User: How does a binder grip a site that combines a strand, whose backbone needs hydrogen-bond partners, with greasy side chains on nearby helices and loops? The target is a phage tail assembly chaperone from Pseudomonas, possibly just one domain, and the design is a 73-residue minibinder.

Target: MKIYYNESTGYVTALTATILANLPSLEIPDLSDYLEQLNTGLVPRVVSGELVWETDRAAAWDMIRARRDELLVCADHALNIVYDEARIAQTDPDQERIRAIAEYRQALRDITLAADPAAVVWPQKPWI

Starting binder: SLADQVRLRDRPPSPPMRAEMEKIRDLALAEARKEGREDEGVEVLFRDPLTDGTAYYAVRFLPDGTPEIAPPR

Predicted complex (target, then binder):
Amino acid sequence: MKIYYNESTGYVTALTATILANLPSLEIPDLSDYLEQLNTGLVPRVVSGELVWETDRAAAWDMIRARRDELLVCADHALNIVYDEARIAQTDPDQERIRAIAEYRQALRDITLAADPAAVVWPQKPWI
Amino acid sequence: SLADQVRLRDRPPSPPMRAEMEKIRDLALAEARKEGREDEGVEVLFRDPLTDGTAYYAVRFLPDGTPEIAPPR
């Protein structure tokens, strides 16, 4: 079995037993071991003629976005509680809690601006 | 086979990925024909480095170039 990869980035693009003429390639001696590594979520890359396994940055961003969206839903529920409490008490809504929740939501929307999944800093919830 | 052993992609390939698949299809079928193996087709597992980290397209190219793409699971 051969892996074929992009020469400039090293990322593996194809796996086949077939020889593909004029493409950068590396022979893999143990297909089962290679597939096992793929199924753990690691990404194969060829660096200086050597197969290496890296954390999947795209999957890490997907997980970060999923967590962000979950926290945004929780923030919506926290905001609804602020308005419900004000209605029951027949008072104006607590403007400090509304501002804190709004700032928290903006910080959540901004986490995808980080250059790297490892650089993400999660804002603190203002309602616990 | 390979399709059963990996996580499969659940969306259509991007235009750049499709172009790469077609290039590899032509090279793979030419090699299989040269070796007298074209009747089996050629199985290729593709990874789109731009959009996919952990999922693949499992494709069998039939001798006429028709792609059989394994459905997502």

Model: The starting binder pairs its first strand with target Thr13 and Leu15, rests its helix against target Leu20 and Leu23, and reaches target Leu31 and Leu35 with its N-terminal loop. All structures and outcomes here are computed predictions, not laboratory measurements.

User: In the first trial, is mutating binder Tyr56 to Pro harmful or helpful?

Model: Helpful, the prediction says, so this becomes the working design. Position 56, on the second strand, gives up target Leu38, but binder Val6 takes over that contact and binder Arg7 gains a backbone hydrogen bond to target Asn39. Removing the ring may let the N-terminal loop settle closer.

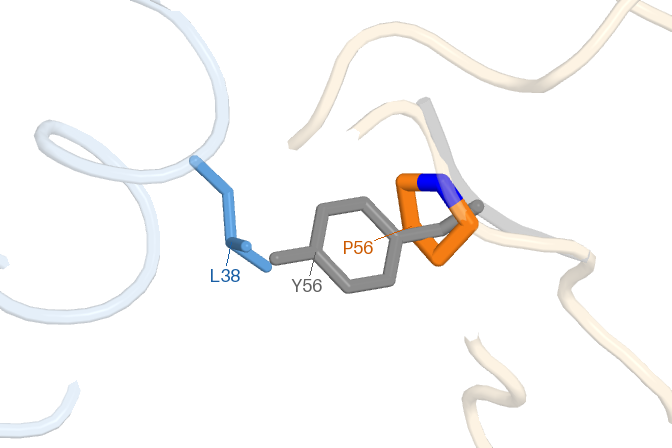
Binder Tyr56 to Pro near target Leu38, with the old side chain gray, the new one orange and target residues blue. Each close-up shows one of several predicted models, with close polar atoms joined by dashes; only those that persist from model to model count as bonds in the text.

User: Describe the binding consequence of Gln5 to His, Val6 to Asn and Asp52 to His.

Model: A predicted decline. Binder His52 touches target Ala58 and removes a like-charge pairing with target Asp56, but positions 5 and 6 let go of target Leu35, Leu38 and Asn39, and their neighbors loosen too. Releasing the N-terminal loop probably outweighs any electrostatic relief.

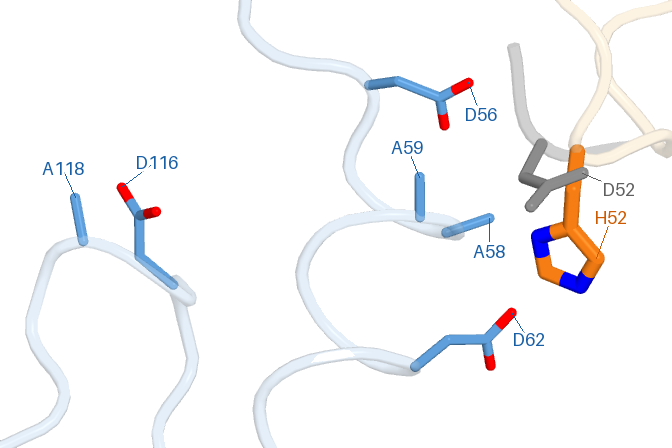
Binder Asp52 to His, with target residues including Asp56, Ala58 and Ala59.

User: Would Leu2 to Phe be considered affinity-maturing?

Model: Yes, it matures predicted affinity and is kept. Both loop residues contact target Met1, Leu15 and Leu31, but the aromatic ring plausibly fills that hydrophobic patch more fully.

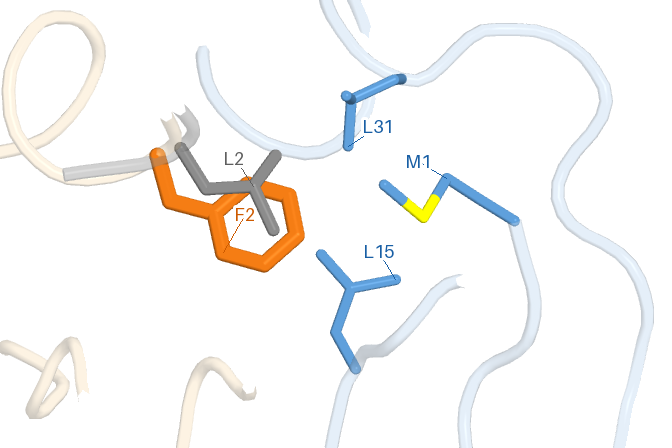
Binder Leu2 to Phe beside target Met1, Leu15 and Leu31.

User: What's the effect of Pro49 to Arg on binding?

Model: Neutral, as modelled, so the working design keeps proline. On the first strand, arginine still touches target Thr13 but loses target Tyr11, at no evident net cost.

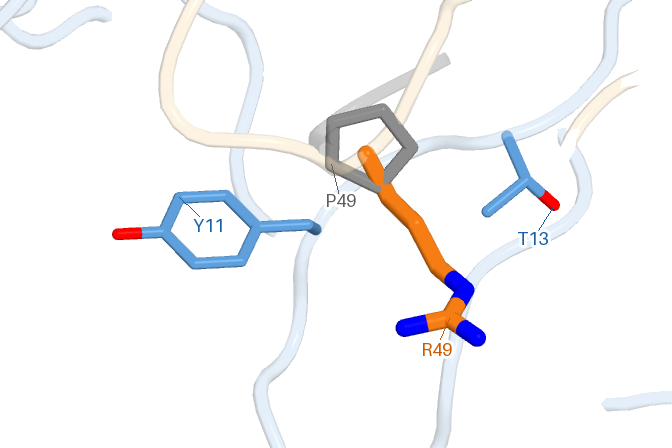
Binder Pro49 to Arg beside target Tyr11 and Thr13.

User: Is binding worse or better with Val44 to Leu?

Model: Far worse, by prediction. This first-strand residue still meets target Thr16, but the binder shifts, its Phe2 leaving target Leu31 and its Val6 leaving target Leu38 and Asn39. The longer side chain may not fit the original arrangement.

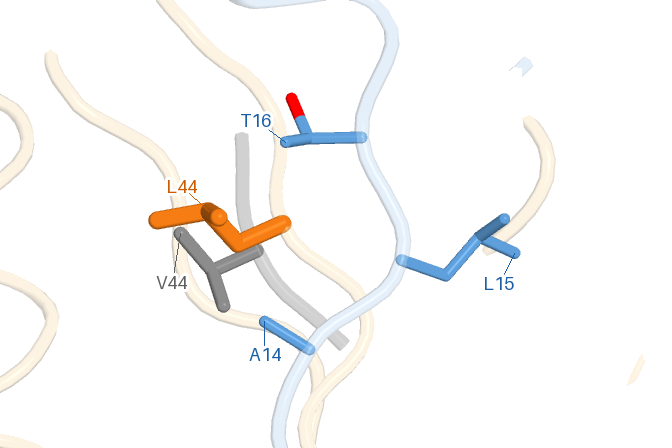
Binder Val44 to Leu beside target Ala14, Leu15 and Thr16.

User: Are Leu45 to Ser and Arg47 to Gln harmful or helpful together?

Model: Very harmful, apparently: the prediction no longer places the binder reliably. The original residues pair backbones with target Leu15 and Thr13 and lean on target Leu15 and Pro44. Losing nonpolar support may undermine that pairing, though neither mutation can be blamed separately.

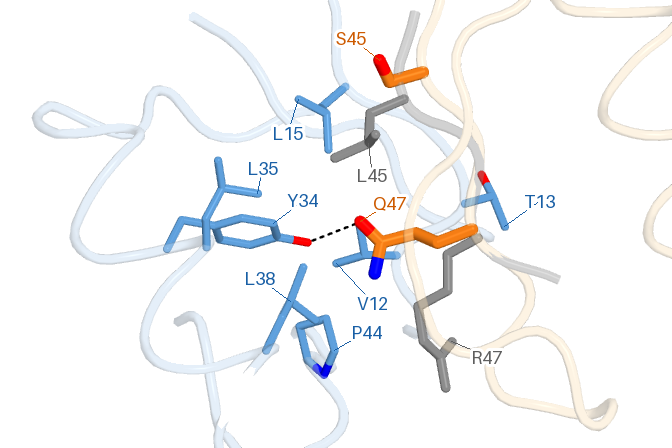
Binder Leu45 to Ser and Arg47 to Gln, with target residues including Thr13, Leu15 and Pro44.

User: Sum up the binding consequence of Lys23 to Ile.

Model: A computed decline. The binder's helical lysine only grazes target Leu23, and isoleucine makes no lasting contact. So small a difference does not explain the result.

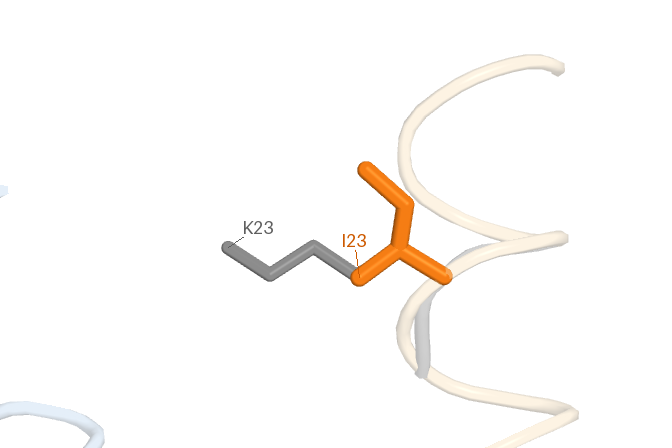
Binder Lys23 to Ile, with no target residue close enough to draw.

User: Would Phe2 to Ile, Gln5 to Leu and Leu45 to Val mature affinity?

Model: No, they sharply erode predicted affinity. Binder positions 5 and 45 keep their partners, while Ile2 abandons target Met1, Leu15 and Leu31 for Leu35. The vacated patch is a plausible cause, but this trial does not isolate it.

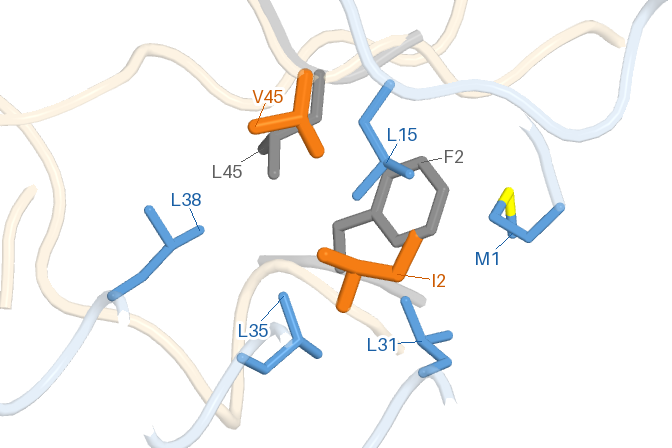
Binder Phe2 to Ile and Leu45 to Val near target Met1, Leu15, Leu31, Leu35 and Leu38.

User: What's the effect of Gln5 to Arg with Glu31 to Phe?

Model: Positive in the prediction, and both carry forward. Binder Arg5 retains target Leu35 and Asn39, adding contact with target Leu31 and a hydrogen bond to target Ser32, as suits a long chain with a polar tip. On the binder helix, position 31 switches from target Thr18 to Ile19. Either mutation could be responsible.

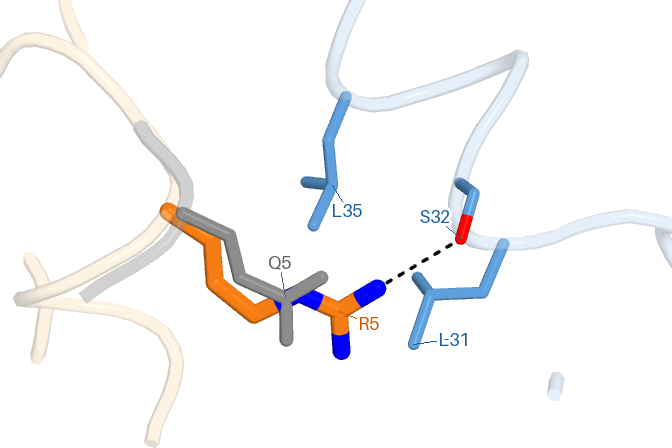
Binder Gln5 to Arg beside target Leu31, Ser32 and Leu35.

User: Is binding worse or better with Phe31 to Gly, Arg47 to Leu and Pro49 to Arg?

Model: Better, as computed, and all three join the working design. Binder Leu47 keeps the backbone bond to target Thr13 and nestles among target Val12, Leu38 and Pro44, nonpolar surroundings that should suit leucine. Binder Arg49 meets target Tyr11. Binder Gly31 makes little contact, but nearby Glu35 now touches target Thr18 and hydrogen-bonds to target Ile19's backbone. The credit cannot be divided.

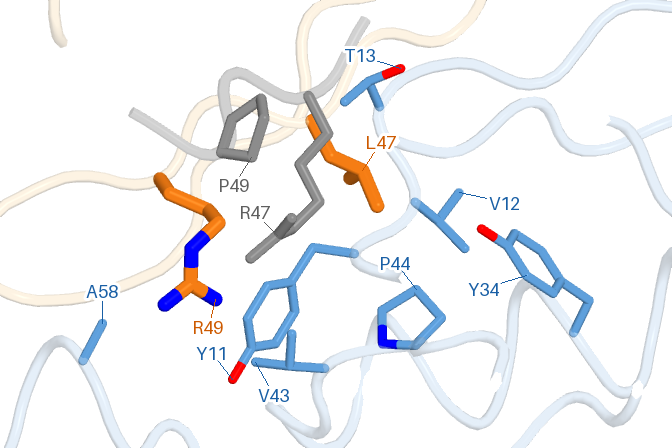
Binder Arg47 to Leu and Pro49 to Arg, with target residues including Tyr11, Val12, Thr13 and Pro44.

User: Is Phe2 to Gln harmful or helpful?

Model: Severely harmful to predicted binding. Glutamine reaches target Met1 and Leu31 but loses Leu15. A polar amide is probably a poor substitute for a ring on this greasy patch.

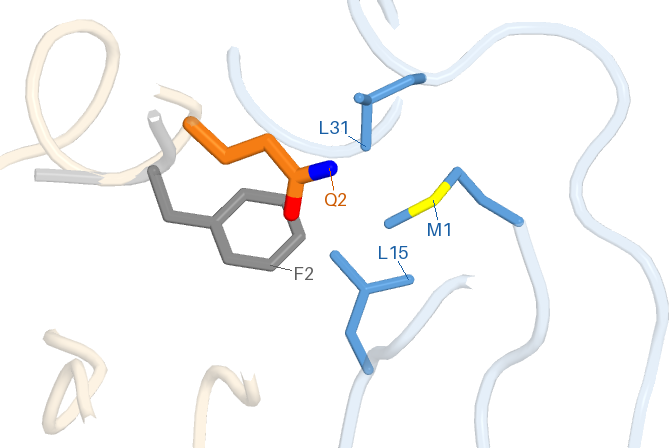
Binder Phe2 to Gln beside target Met1, Leu15 and Leu31.

User: Briefly describe the consequence of Gly31 to Met with Val44 to Phe.

Model: A steep decline in modelled binding. Binder Met31 only brushes target Ile19 and Ala21, and Phe44 stays on target Thr16, while the binder helix loses contacts with target Thr18 and Leu20. Crowding at 44 would fit the earlier leucine result, though methionine may contribute.

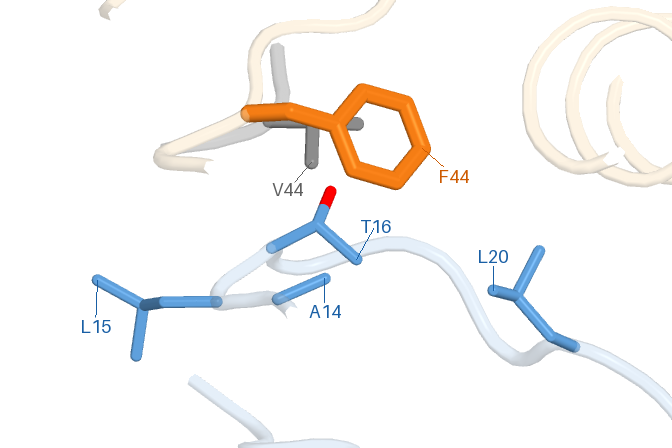
Binder Val44 to Phe near target Ala14, Leu15, Thr16 and Leu20.

User: Would Glu38 to Pro count as affinity-maturing?

Model: No, predicted affinity stays flat, and the mutation is not kept. Neither residue in this binder loop steadily touches the target.

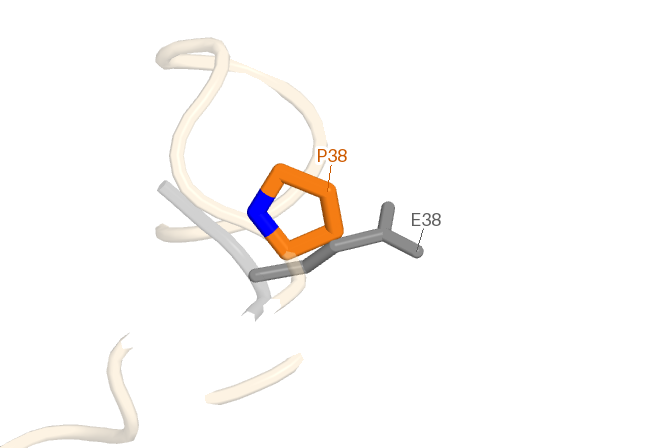
Binder Glu38 to Pro, with no target residue near enough to show.

User: What effect does Ala55 to His have on binding?

Model: Neutral, by prediction, so alanine stays. This second-strand position has no persistent target partner either way, which may explain its tolerance.

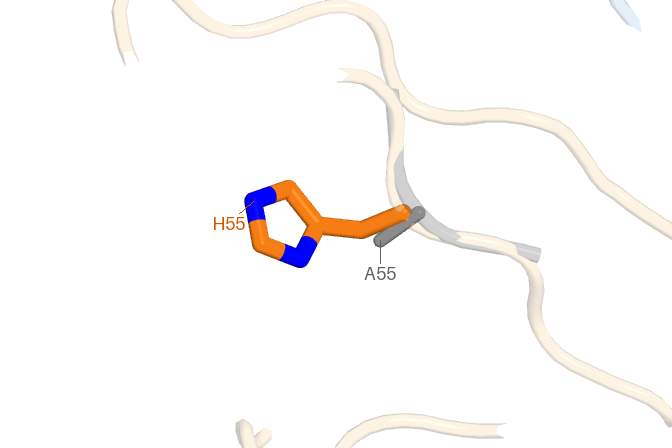
Binder Ala55 to His, with no target residue within drawing range.

User: Is binding worse or better with Val42 to Gly?

Model: It is expected to be much worse. Binder Val42 only skims target Thr16 and Thr18, and glycine loses even that. Binder Glu35 and Phe46 also lose packing against target Thr18 and Ala14, respectively, so flexible glycine may unsettle the first strand and its surroundings.

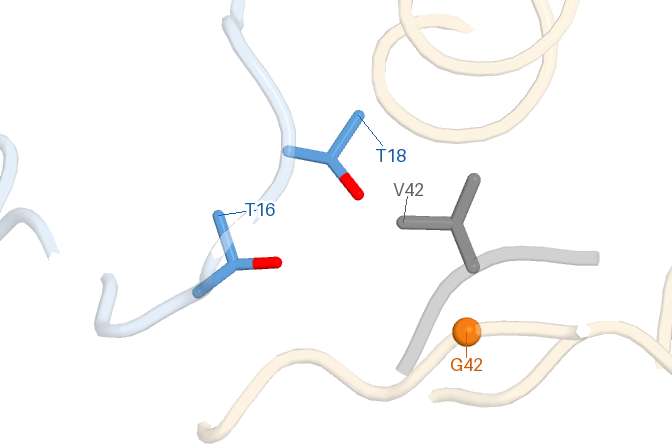
Binder Val42 to Gly beside target Thr16 and Thr18.

User: Are Lys23 to Tyr, Val44 to Met and Gly53 to Asn harmful or helpful?

Model: Harmful, the prediction suggests. Binder position 23 still grazes target Leu23, position 53 loses its faint contact with target Asp56 and Ala59, and Met44 remains on target Thr16. The helix loses contacts with target Thr18 and Leu20, again suggesting excess bulk at 44 without proving it.

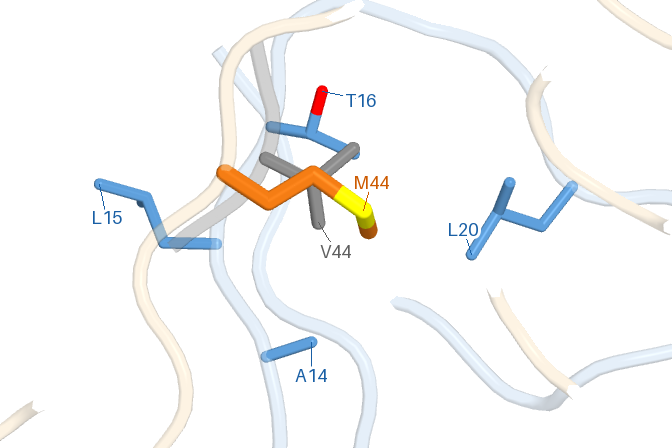
Binder Val44 to Met near target Ala14, Leu15, Thr16 and Leu20.

User: Describe the binding consequence of Phe46 to Asn.

Model: A predicted decline. The first-strand ring rests on target Ala14, whereas asparagine hardly reaches it, and binder Leu47 loses target Leu38. A smaller, polar side chain probably covers the target strand less well.

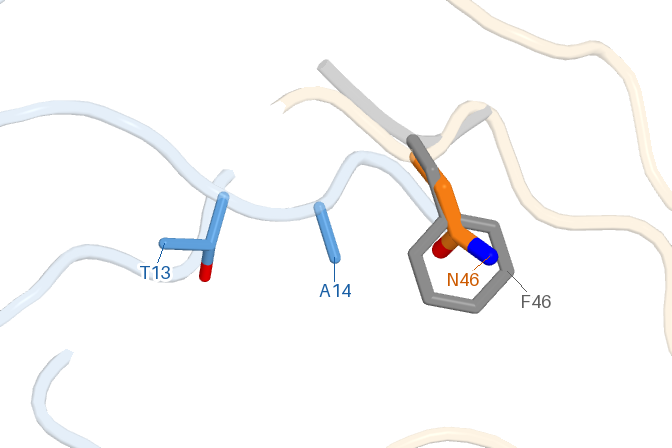
Binder Phe46 to Asn beside target Thr13 and Ala14.

User: Which design is best overall, and what does this target want?

Model: The best is the working design from the tenth trial, predicted to bind far better than the start, with a confidently modelled interface. It carries Leu2 to Phe, Gln5 to Arg, Glu31 to Gly, Arg47 to Leu, Pro49 to Arg and Tyr56 to Pro.

Final binder: SFADRVRLRDRPPSPPMRAEMEKIRDLALAGARKEGREDEGVEVLFLDRLTDGTAPYAVRFLPDGTPEIAPPR

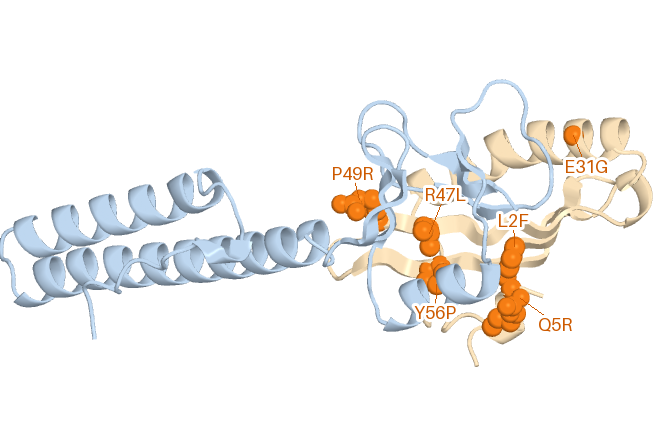
The final complex, with the target pale blue, the binder pale orange and side chains that differ from the start as orange spheres.

The predictions favor a binder strand paired with the target's backbone and lined with hydrophobic side chains: valines at 42 and 44, leucines at 45 and 47, and phenylalanine at 46. They also favor an aromatic residue at binder position 2 against target Met1, Leu15 and Leu31, with binder Arg5 reaching target Ser32 and the loop bonding to target Asn39. Support for binder Arg5, Leu45 and Leu47 comes only from combined mutations. Nonpolar helix residues at 24 and 27 cover target Leu20 and Leu23, and proline is preferred to tyrosine at binder position 56.

On the binder, the predictions argue against side chains larger than valine at 44, glycine at 42, isoleucine at 23, polar replacements at 2, 46 and probably 45, and changes that release the N-terminal loop.